User: The target is the Retrotransposon Copia-like N-terminal domain-containing protein from Populus.
Target sequence: MATENPSAPLPFTTLIHLITVKLSSANYLIWHSQILPFIASQDVLVGHIDGSIVPHPKFDSLNSQTPSDKYLSWKEANQHLFCLLRSSLTGEALAEIVGLFTAHDVWLALETTFNHRSKAREIHLKDE
Starting binder: SERLAELMEIARKAFDDYIENGGIDEKEAEDALRELEKMQKEEPSAVVRTYINTLRTLLKRVQ

Co-folded model of the target and the binder:
């Protein structure tokens, strides 16, 4: 048993193993309650899920010959979140995210598709 | 549908152009966005919603 370093973020390979409920049509709230705290525990990742961090162009200017630091930071976080989210999905859920561009889009699509009953109920209550 | 697949390709091209060049064909993206917004109003879907959000984000960043 390895002793955890409480000041370091968990590696993504460890996070994948902690995801025991894979998203299907029956379990969005359970899946959401399990995965969101892991993402939120890493401040750099929260903005990629809630959309406050948007994609950055590869180069800062036409004169640049190397990708910008902002692009590299965005791409790295986005790719890690893609990997985490995909590993937490059943094939049913994977079908819903084919062709999406960002982890934010994946998060939005999964919420929209699988949190359907909760959204319909919430709209009904607001119309009171 | 076949038209949705075409609009998705337009959105993919816009995203790739934005990443690689920092700019997009704005007229093409705006036309696609308008059509996707019409589709979403007529028959809501999660896929259409995310493509609308992506195109809006790209247009805001380049304009």
């Amino acid at each position: 048993m390895a002793t955890e370093n409480p000041s370091a973020p968990l590696p993504f390979t460890t996070l994948i193993h902690l995801i025991t409920v894979k998203l299907s049509s029956a379990n969005y709230l359970i899946w959401h309650s399990q995965i969101l705290p892991f993402i939120a525990s890493q401040d750099v990742l929260v903005g990629h899920i809630d959309g406050s961090i948007v994609p950055h162009p590869k180069f800062d200017s036409l004169n640049s010959q190397t990708p910008s630091d902002k692009y590299l930071s965005w791409k790295e976080a986005n790719q890690h979140l893609f990997c985490l989210l995909r590993s937490s999905l059943t094939g049913e859920a994977l079908a819903e995210i084919v062709g999406l561009f960002t982890a934010h889009d994946v998060w939005l699509a999964l919420e929209t598709t699988f949190n359907h009953r909760s959204k319909a109920r919430e709209i009904h209550l607001k119309d009171e | 549908s076949e038209r949705l697949a075409e609009l998705m390709e337009i959105a993919r091209k816009a995203f790739d152009d934005y990443i690689e060049n920092g700019g997009i064909d704005e007229k093409e993206a705006e036309d696609a966005l308008r059509e996707l917004e019409k589709m979403q109003k007529e028959e809501p879907s999660a896929v259409v919603r995310t493509y609308i959000n992506t195109l809006r984000t790209l247009l805001k960043r380049v304009q």
Every structure and every effect discussed here is a structural model's computed prediction, likely but not experimentally verified.
The first candidate changes three positions in the binder's first helix: threonine in place of Ala11, isoleucine in place of Arg12 and histidine in place of Tyr18. Tag the variant: better, worse or tie?

Model: Worse, as predicted, so the starting design remains the running best. There, Ala11 and Arg12 both pack on the target's Phe101, Arg12 also hydrogen-bonds to the backbone of the target's Gly99, and Tyr18 lies on the target's Pro55 and Pro57 while hydrogen-bonding to the Pro55 backbone. With the replacements, the model can't place the binder with confidence, so there are no new contacts to compare. Isoleucine can't supply arginine's side-chain hydrogen bond, which may be part of the cost, but the three changes can't be separated.

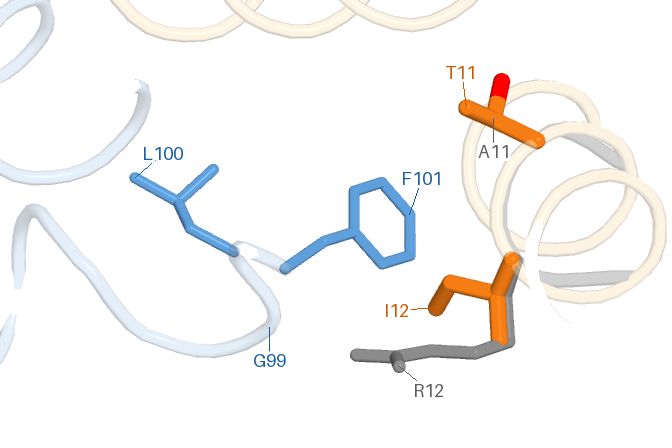
Isoleucine in place of Arg12 and threonine in place of Ala11, near the target's Gly99, Leu100 and Phe101; old side chains are gray, new ones orange and the target's residues blue, with the variant laid onto the earlier design's pose. In every panel, a dashed line is a polar contact in that particular model; some don't hold up in repeat predictions, and the text doesn't count them.

User: Next, valine in place of Glu20 on the first helix, with isoleucine in place of Val47 and valine in place of Arg49 on the third. Does this trio sacrifice predicted binding strength?

Model: Yes, the model expects strength to be sacrificed, and the running best stays unchanged. In that design Glu20 forms a salt bridge with the target's Lys58, Arg49 packs on the target's Leu108 and hydrogen-bonds to its Thr112, and Val47 only grazes the target's Glu96. The variant again has no reliable predicted placement. Valine has no charge or hydrogen-bonding side chain, so it can't replace either polar contact, though which replacement matters most is unresolved.

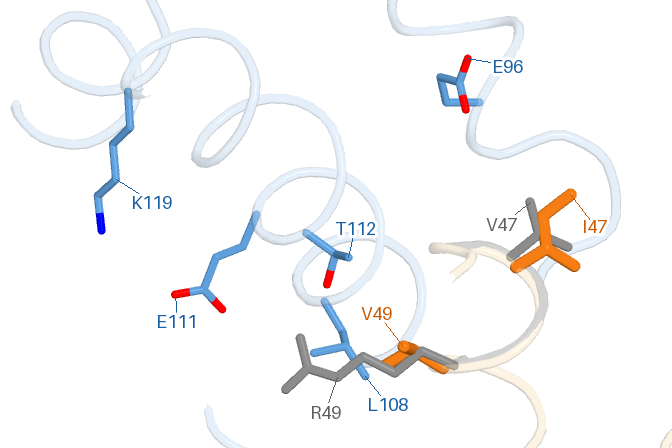
Valine in place of Arg49 and isoleucine in place of Val47, near the target's Glu96, Leu108, Glu111, Thr112 and Lys119.

User: Now a single replacement on the first helix: histidine in place of Met8. Hypothetically, would it make this binder worse at binding the target or better?

Model: Better, according to the prediction, and histidine is carried forward. Met8 has no lasting contact with the target, whereas His8 packs on the target's Gly99 and Phe101. The likely gain is an aromatic ring placed against another aromatic residue. It has a price: the binder's Tyr51 loses its hydrogen bond to the Gly99 backbone and its packing on Phe101.

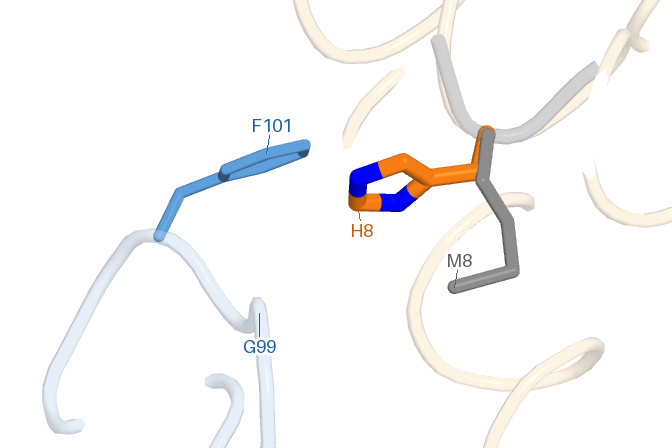
Histidine in place of Met8, near the target's Gly99 and Phe101.

User: Staying on the first helix, the next candidate puts histidine in place of Phe15. Better, worse or tie?

Model: Worse, in the model's ranking, so Phe15 stays. Phe15 packs on four target residues: Pro55, Trp74, Phe101 and Thr102. Histidine keeps only Pro55 and Phe101. Its smaller, more polar ring probably covers this largely greasy patch less well.

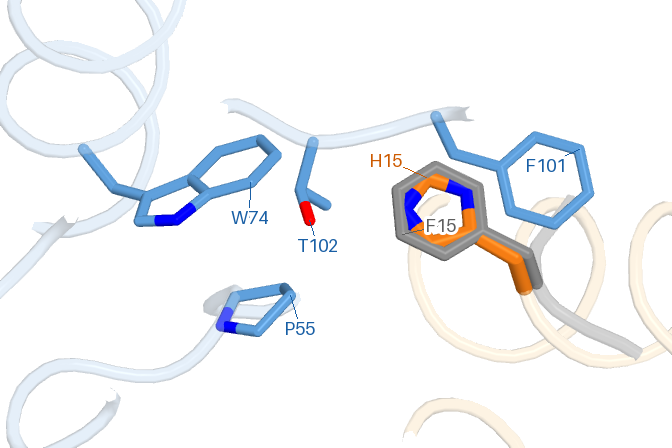
Histidine in place of Phe15, near the target's Pro55, Trp74, Phe101 and Thr102.

User: On the third helix, consider arginine in place of Val47. Does that sacrifice predicted strength?

Model: No, predicted strength improves by a large margin, and arginine joins the running best. Val47 makes no steady contact with the target. Arg47 hydrogen-bonds through its side chain to the backbone of the target's Val98. A long, polar side chain can plausibly reach a partner that valine can't, and since this is the only replacement, the predicted gain belongs to it.

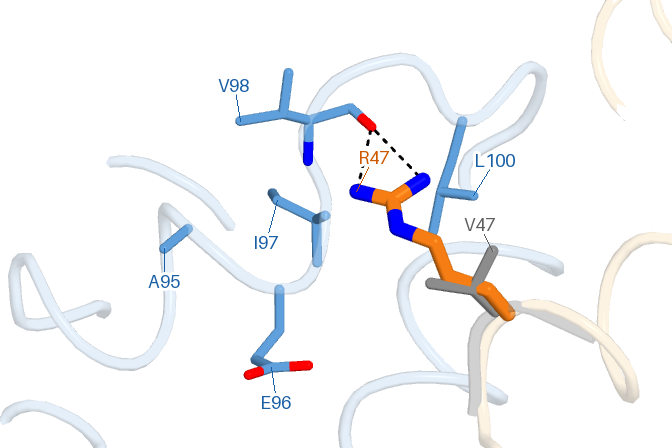
Arginine in place of Val47, near the target's Ala95, Glu96, Ile97, Val98 and Leu100.

User: The next candidate combines alanine in place of Gly22, in the loop after the first helix, with histidine in place of Thr54 and glutamine in place of Arg61, both on the third helix. Hypothetically, is it worse at binding or better?

Model: Better, the model predicts, and all three are carried forward. Gly22 hardly meets the target's Pro57, while Ala22 packs on it. His54 keeps what Thr54 had, packing on the target's Phe101 and a hydrogen bond to its Asp105. Gln61 still packs on the target's Val54, as Arg61 did. Nearby, Ala46 gains the target's Thr113, but it and Thr50 both lose Ala109. Alanine's extra methyl group may help at Pro57, but the gain can't be assigned to any one replacement.

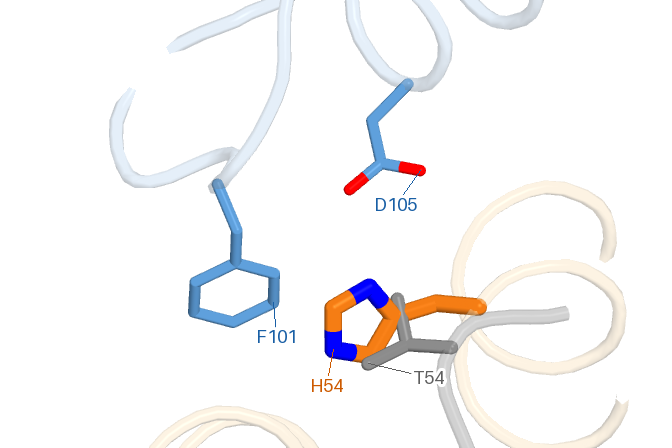
Histidine in place of Thr54, near the target's Phe101 and Asp105.

User: Next come lysine in place of Arg12 and valine in place of Ile19 on the first helix, plus tyrosine in place of Arg49 on the third. Better, worse or tie?

Model: Tie, or close to it, in the predicted ranking; the running best is kept. Lys12 packs on the target's Phe101 just as Arg12 does. Val19 retains both the backbone-to-backbone hydrogen bond with the target's Lys58 and the packing on its Tyr71. The real change is at position 49: in the running best, Arg49 packs on the target's Thr112 and Glu122 and forms a salt bridge with Glu122, while Tyr49 packs on Leu108 instead. Two of the swaps are between similar side chains, which may be why so little changes overall.

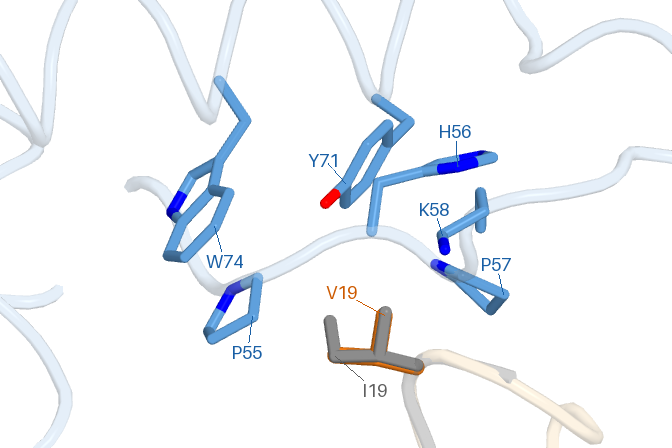
Valine in place of Ile19, near the target's Pro55, His56, Pro57, Lys58, Tyr71 and Trp74.

User: How about threonine in place of Tyr18, isoleucine in place of Ala22 and histidine in place of Arg49? Does this set sacrifice predicted strength?

Model: Yes, some strength is expected to be lost, so none of the three is kept. Tyr18 packs on the target's Pro55, His56 and Pro57 and hydrogen-bonds to the Pro55 backbone; Thr18 only brushes the two prolines. Ile22 loses Ala22's contact with Pro57, and His49 trades the Glu122 salt bridge for packing on the target's Leu108. Glu20's salt bridge with Lys58 also goes, as does Tyr51's packing on Phe101. New contacts from Ile19 to the target's Trp74, and from Asn21 to its Pro57 and the Phe59 backbone, don't make up for this in the ranking. Threonine is small and lacks an aromatic ring, a plausible weakness beside those prolines, but the blame remains shared.

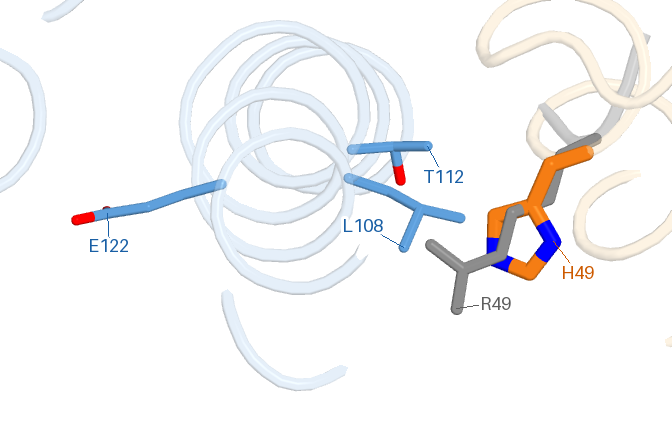
Histidine in place of Arg49, near the target's Leu108, Thr112 and Glu122.

User: A very small change next: serine in place of Ala11 on the first helix. Hypothetically, worse or better?

Model: Worse, by prediction, and Ala11 stays. Ser11 still packs on the target's Phe101, as alanine does, but the binder's Tyr51 loses its own packing there. Serine's polar hydroxyl may be slightly less at home beside a greasy ring, though the contacts offer only a partial explanation.

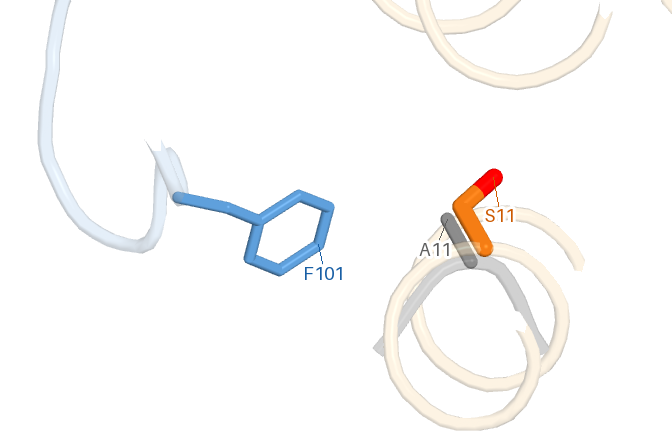
Serine in place of Ala11, near the target's Phe101.

User: Then serine in place of Arg12, alanine in place of Ile19 and valine in place of Arg47, all together. Better, worse or tie?

Model: Worse, and by a wide margin in the model's view, so the running best stands. It has Arg12 on the target's Phe101, Ile19 on Tyr71 with its backbone hydrogen-bonded to that of Lys58, and Arg47 hydrogen-bonded to the backbones of the target's Glu96 and Val98. The variant can't be placed with confidence. All three new side chains are smaller, and valine can't make Arg47's hydrogen bonds, so a weaker grip is plausible, with no way to divide the loss.

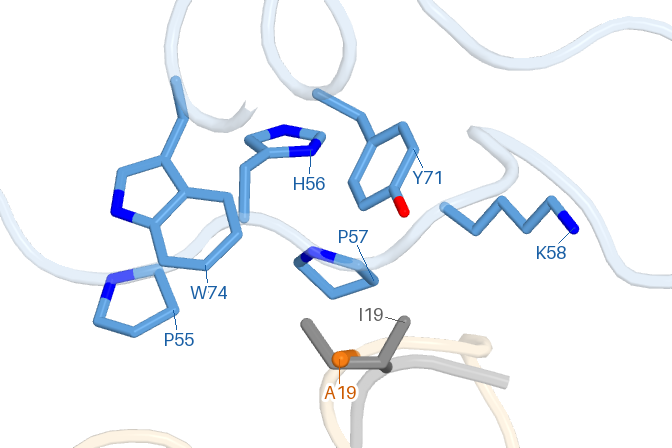
Alanine in place of Ile19, near the target's Pro55, His56, Pro57, Lys58, Tyr71 and Trp74, with the variant laid onto the earlier design's pose.

User: Position 12 again, this time alone: asparagine in place of Arg12. Does it sacrifice predicted strength?

Model: Yes, a great deal of it, according to the model, and Arg12 is retained. Asn12 still packs on the target's Phe101, and His8 even gains a hydrogen bond to the Gly99 backbone. However, Ala11 and Tyr51 both lose their packing on Phe101. Asparagine is much shorter than arginine, so it probably covers that ring less fully.

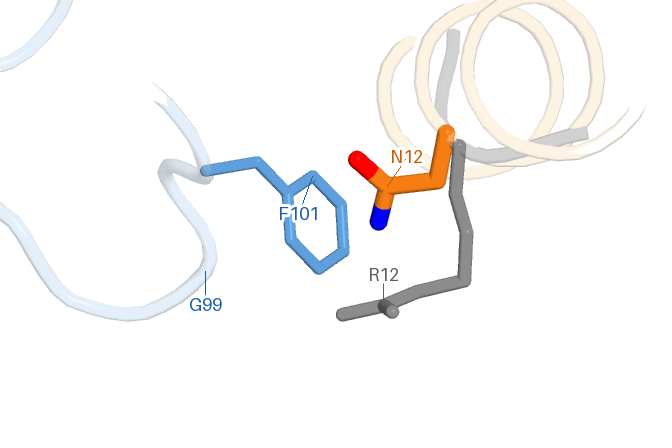
Asparagine in place of Arg12, near the target's Gly99 and Phe101.

User: The next candidate has glutamine in place of His8, alanine in place of Thr50 and isoleucine in place of Thr57. Hypothetically, worse or better?

Model: Far worse, the model predicts, so all three are dropped. His8 packs on the target's Gly99 and Phe101, but Gln8 scarcely meets either. Ala50 keeps Thr50's contact with the target's Leu100 and loses the one with Asp105. Ile57 packs on Val54 just as Thr57 does. Elsewhere, Arg47 loses its hydrogen bond to the Glu96 backbone, while Ala46 gains Ala109 and Tyr51 gains Leu100. Losing histidine's aromatic ring is a plausible contributor, but not an isolated one.

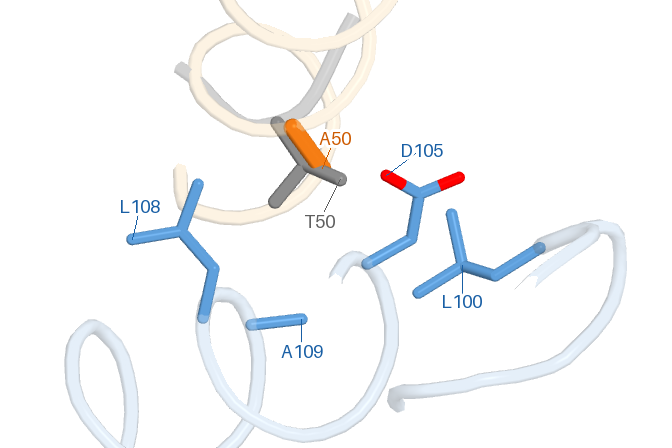
Alanine in place of Thr50, near the target's Leu100, Asp105, Leu108 and Ala109.

User: What about arginine in place of His54 on the third helix? Better, worse or tie?

Model: Worse, in the predicted ranking, and His54 remains. On contacts alone this is surprising. Arg54 still packs on the target's Phe101, forms a salt bridge with Asp105 and adds a hydrogen bond to Thr102, and Gln61 gains one to the Pro55 backbone. The only listed loss is Tyr18's packing on His56. These contacts don't explain the result.

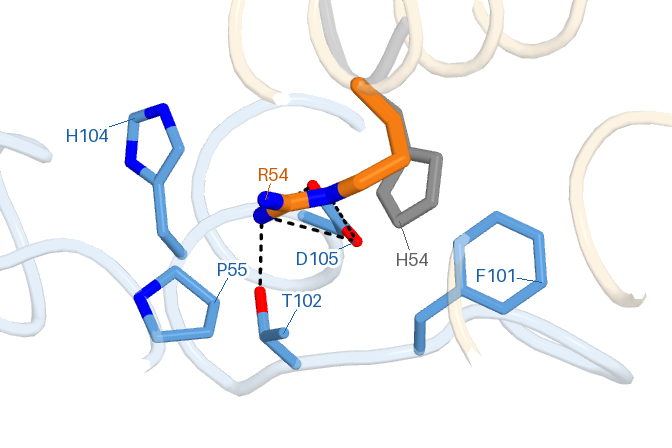
Arginine in place of His54, near the target's Pro55, Phe101, Thr102, His104 and Asp105.

User: And arginine in place of His8 on the first helix, as a lone replacement: does it sacrifice predicted strength?

Model: Yes, a large loss is predicted, so His8 stays. Arg8 makes only fleeting contact with the target's Phe101 and none with Gly99. The binder's modelled position also shifts, and Tyr18 loses the target's His56. Arginine has no aromatic ring to set against Phe101, which probably matters here.

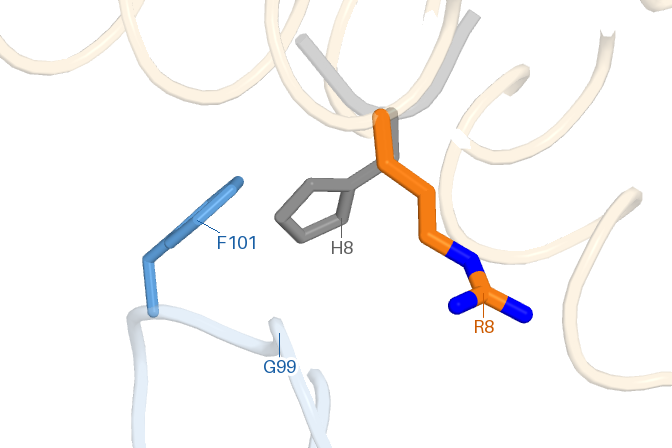
Arginine in place of His8, near the target's Gly99 and Phe101.

User: Now histidine in place of Phe15 returns, this time with leucine in place of Arg49 and valine in place of Thr50. Hypothetically, worse or better?

Model: Better, by the model's estimate, and the whole trio is carried forward. His15 keeps only the target's Phe101, giving up Pro55, Trp74 and Thr102. Leu49 gives up the Glu122 salt bridge but packs on Leu108 and Thr112. Val50 holds Leu100 and Asp105 and adds Leu108 and Ala109. His54 also gains packing on Asp105, while Ala46 loses Thr113. Greasy side chains facing Leu108 and Ala109 may account for the gain, though no variant separates them from His15.

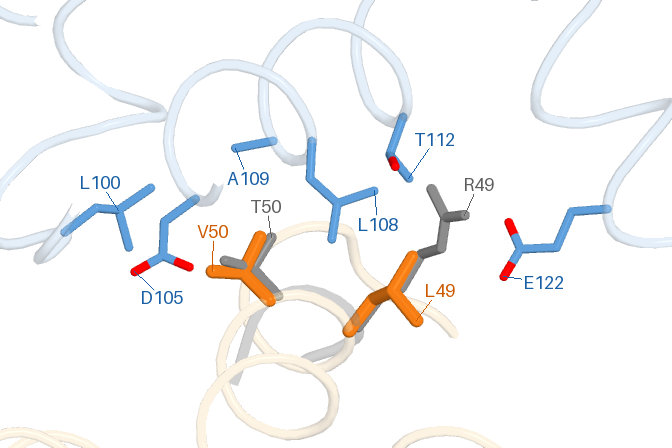
Valine in place of Thr50 and leucine in place of Arg49, near the target's Leu100, Asp105, Leu108, Ala109, Thr112 and Glu122.

User: On that new running best, try serine in place of Ala11, isoleucine in place of Glu20 and methionine in place of Leu49. Better, worse or tie?

Model: Tie, as far as the model can tell, and the running best is left as it is. Ser11 still packs on the target's Phe101, and Met49 matches Leu49 on Leu108 and Thr112. Ile20 loses the salt bridge with Lys58, only skimming that residue and Phe59. Leucine and methionine are both greasy and similar in size, which fits the unchanged contacts at 49. The lost salt bridge has no visible net cost in this combination.

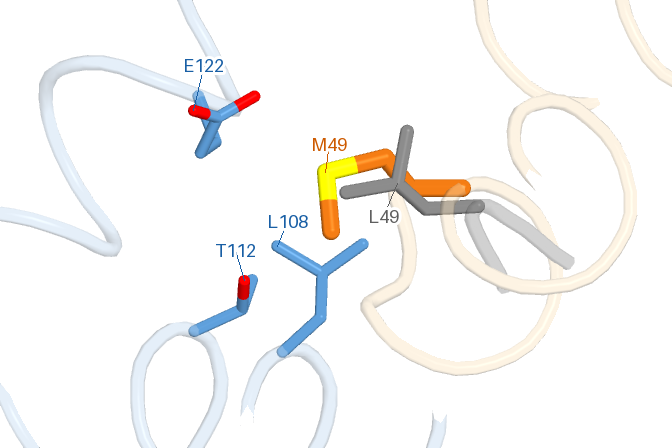
Methionine in place of Leu49, near the target's Leu108, Thr112 and Glu122.

User: Then arginine in place of Ile19, serine in place of Arg47 and arginine in place of Leu49. Does this trio sacrifice predicted strength?

Model: Yes, heavily, in the model's prediction, and the running best stands. There, Ile19 packs on the target's Tyr71 and Trp74 and pairs backbone to backbone with Lys58, Arg47 hydrogen-bonds to the Glu96 and Val98 backbones, and Leu49 packs on Leu108 and Thr112. The variant has no trustworthy placement. Putting a charge where Ile19 meets two aromatic residues is a likely problem, as is swapping Arg47 for a much shorter side chain, but their shares are unknown.

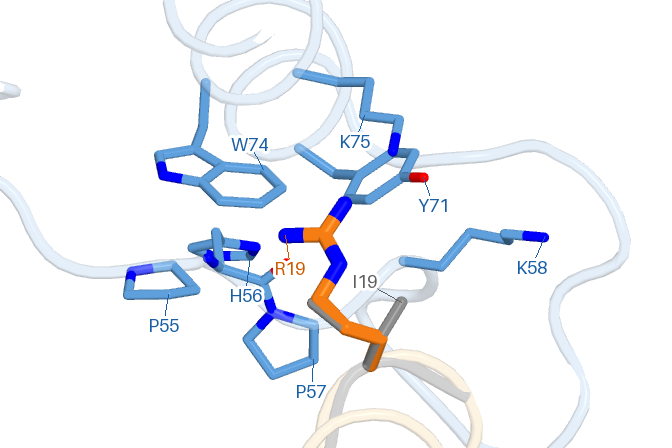
Arginine in place of Ile19, near the target's Pro55, His56, Pro57, Lys58, Tyr71, Trp74 and Lys75, with the variant laid onto the earlier design's pose.

User: Which design is the overall best, and what does this target want from a binder?

Model: The overall best is the one that gained His15, Leu49 and Val50, on top of His8, Arg47, Ala22, His54 and Gln61. It is predicted to be far better than the start.
Final binder: SERLAELHEIARKAHDDYIENAGIDEKEAEDALRELEKMQKEEPSARVLVYINHLRTLLKQVQ

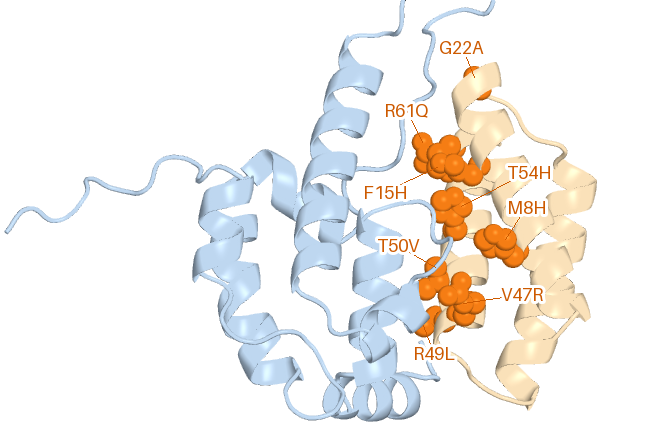
The whole final complex, with the target in pale blue, the binder in pale orange and the side chains that differ from the start as orange spheres.

The predictions favor a binder that surrounds the target's Phe101 from its first helix. Position 8 wants histidine's aromatic ring; arginine there is predicted to be much worse, and glutamine appears only in a losing group. Position 11 suits small alanine, with serine worse alone but tolerated in a tied group. Position 12 favors a long side chain: arginine is best supported, lysine appears in a tie, and asparagine alone is costly.

Further along, Tyr18 covers the target's Pro55, His56 and Pro57, and both replacements tried there belong to losing groups. Position 19 seems to want a greasy, branched side chain against Tyr71 and Trp74: valine sits in a tie, alanine and arginine in heavy losses. Alanine at 22 fits Pro57, while isoleucine loses that contact.

On the third helix, Arg47 is the clearest lesson, since its gain came alone: a long side chain able to hydrogen-bond to the target's backbone at Glu96 and Val98. Leucine at 49 and valine at 50 suit the surface around Leu108, though their benefit was only seen together with His15. At 54, histidine is favored over arginine, for reasons the contacts don't show.

Two points stay open. Histidine at 15 loses to phenylalanine alone yet belongs to the best design, and Glu20's salt bridge with Lys58 may be dispensable. What the predictions advise against is trimming Arg12 or Arg47, removing the ring at position 8, or placing a charge at position 19.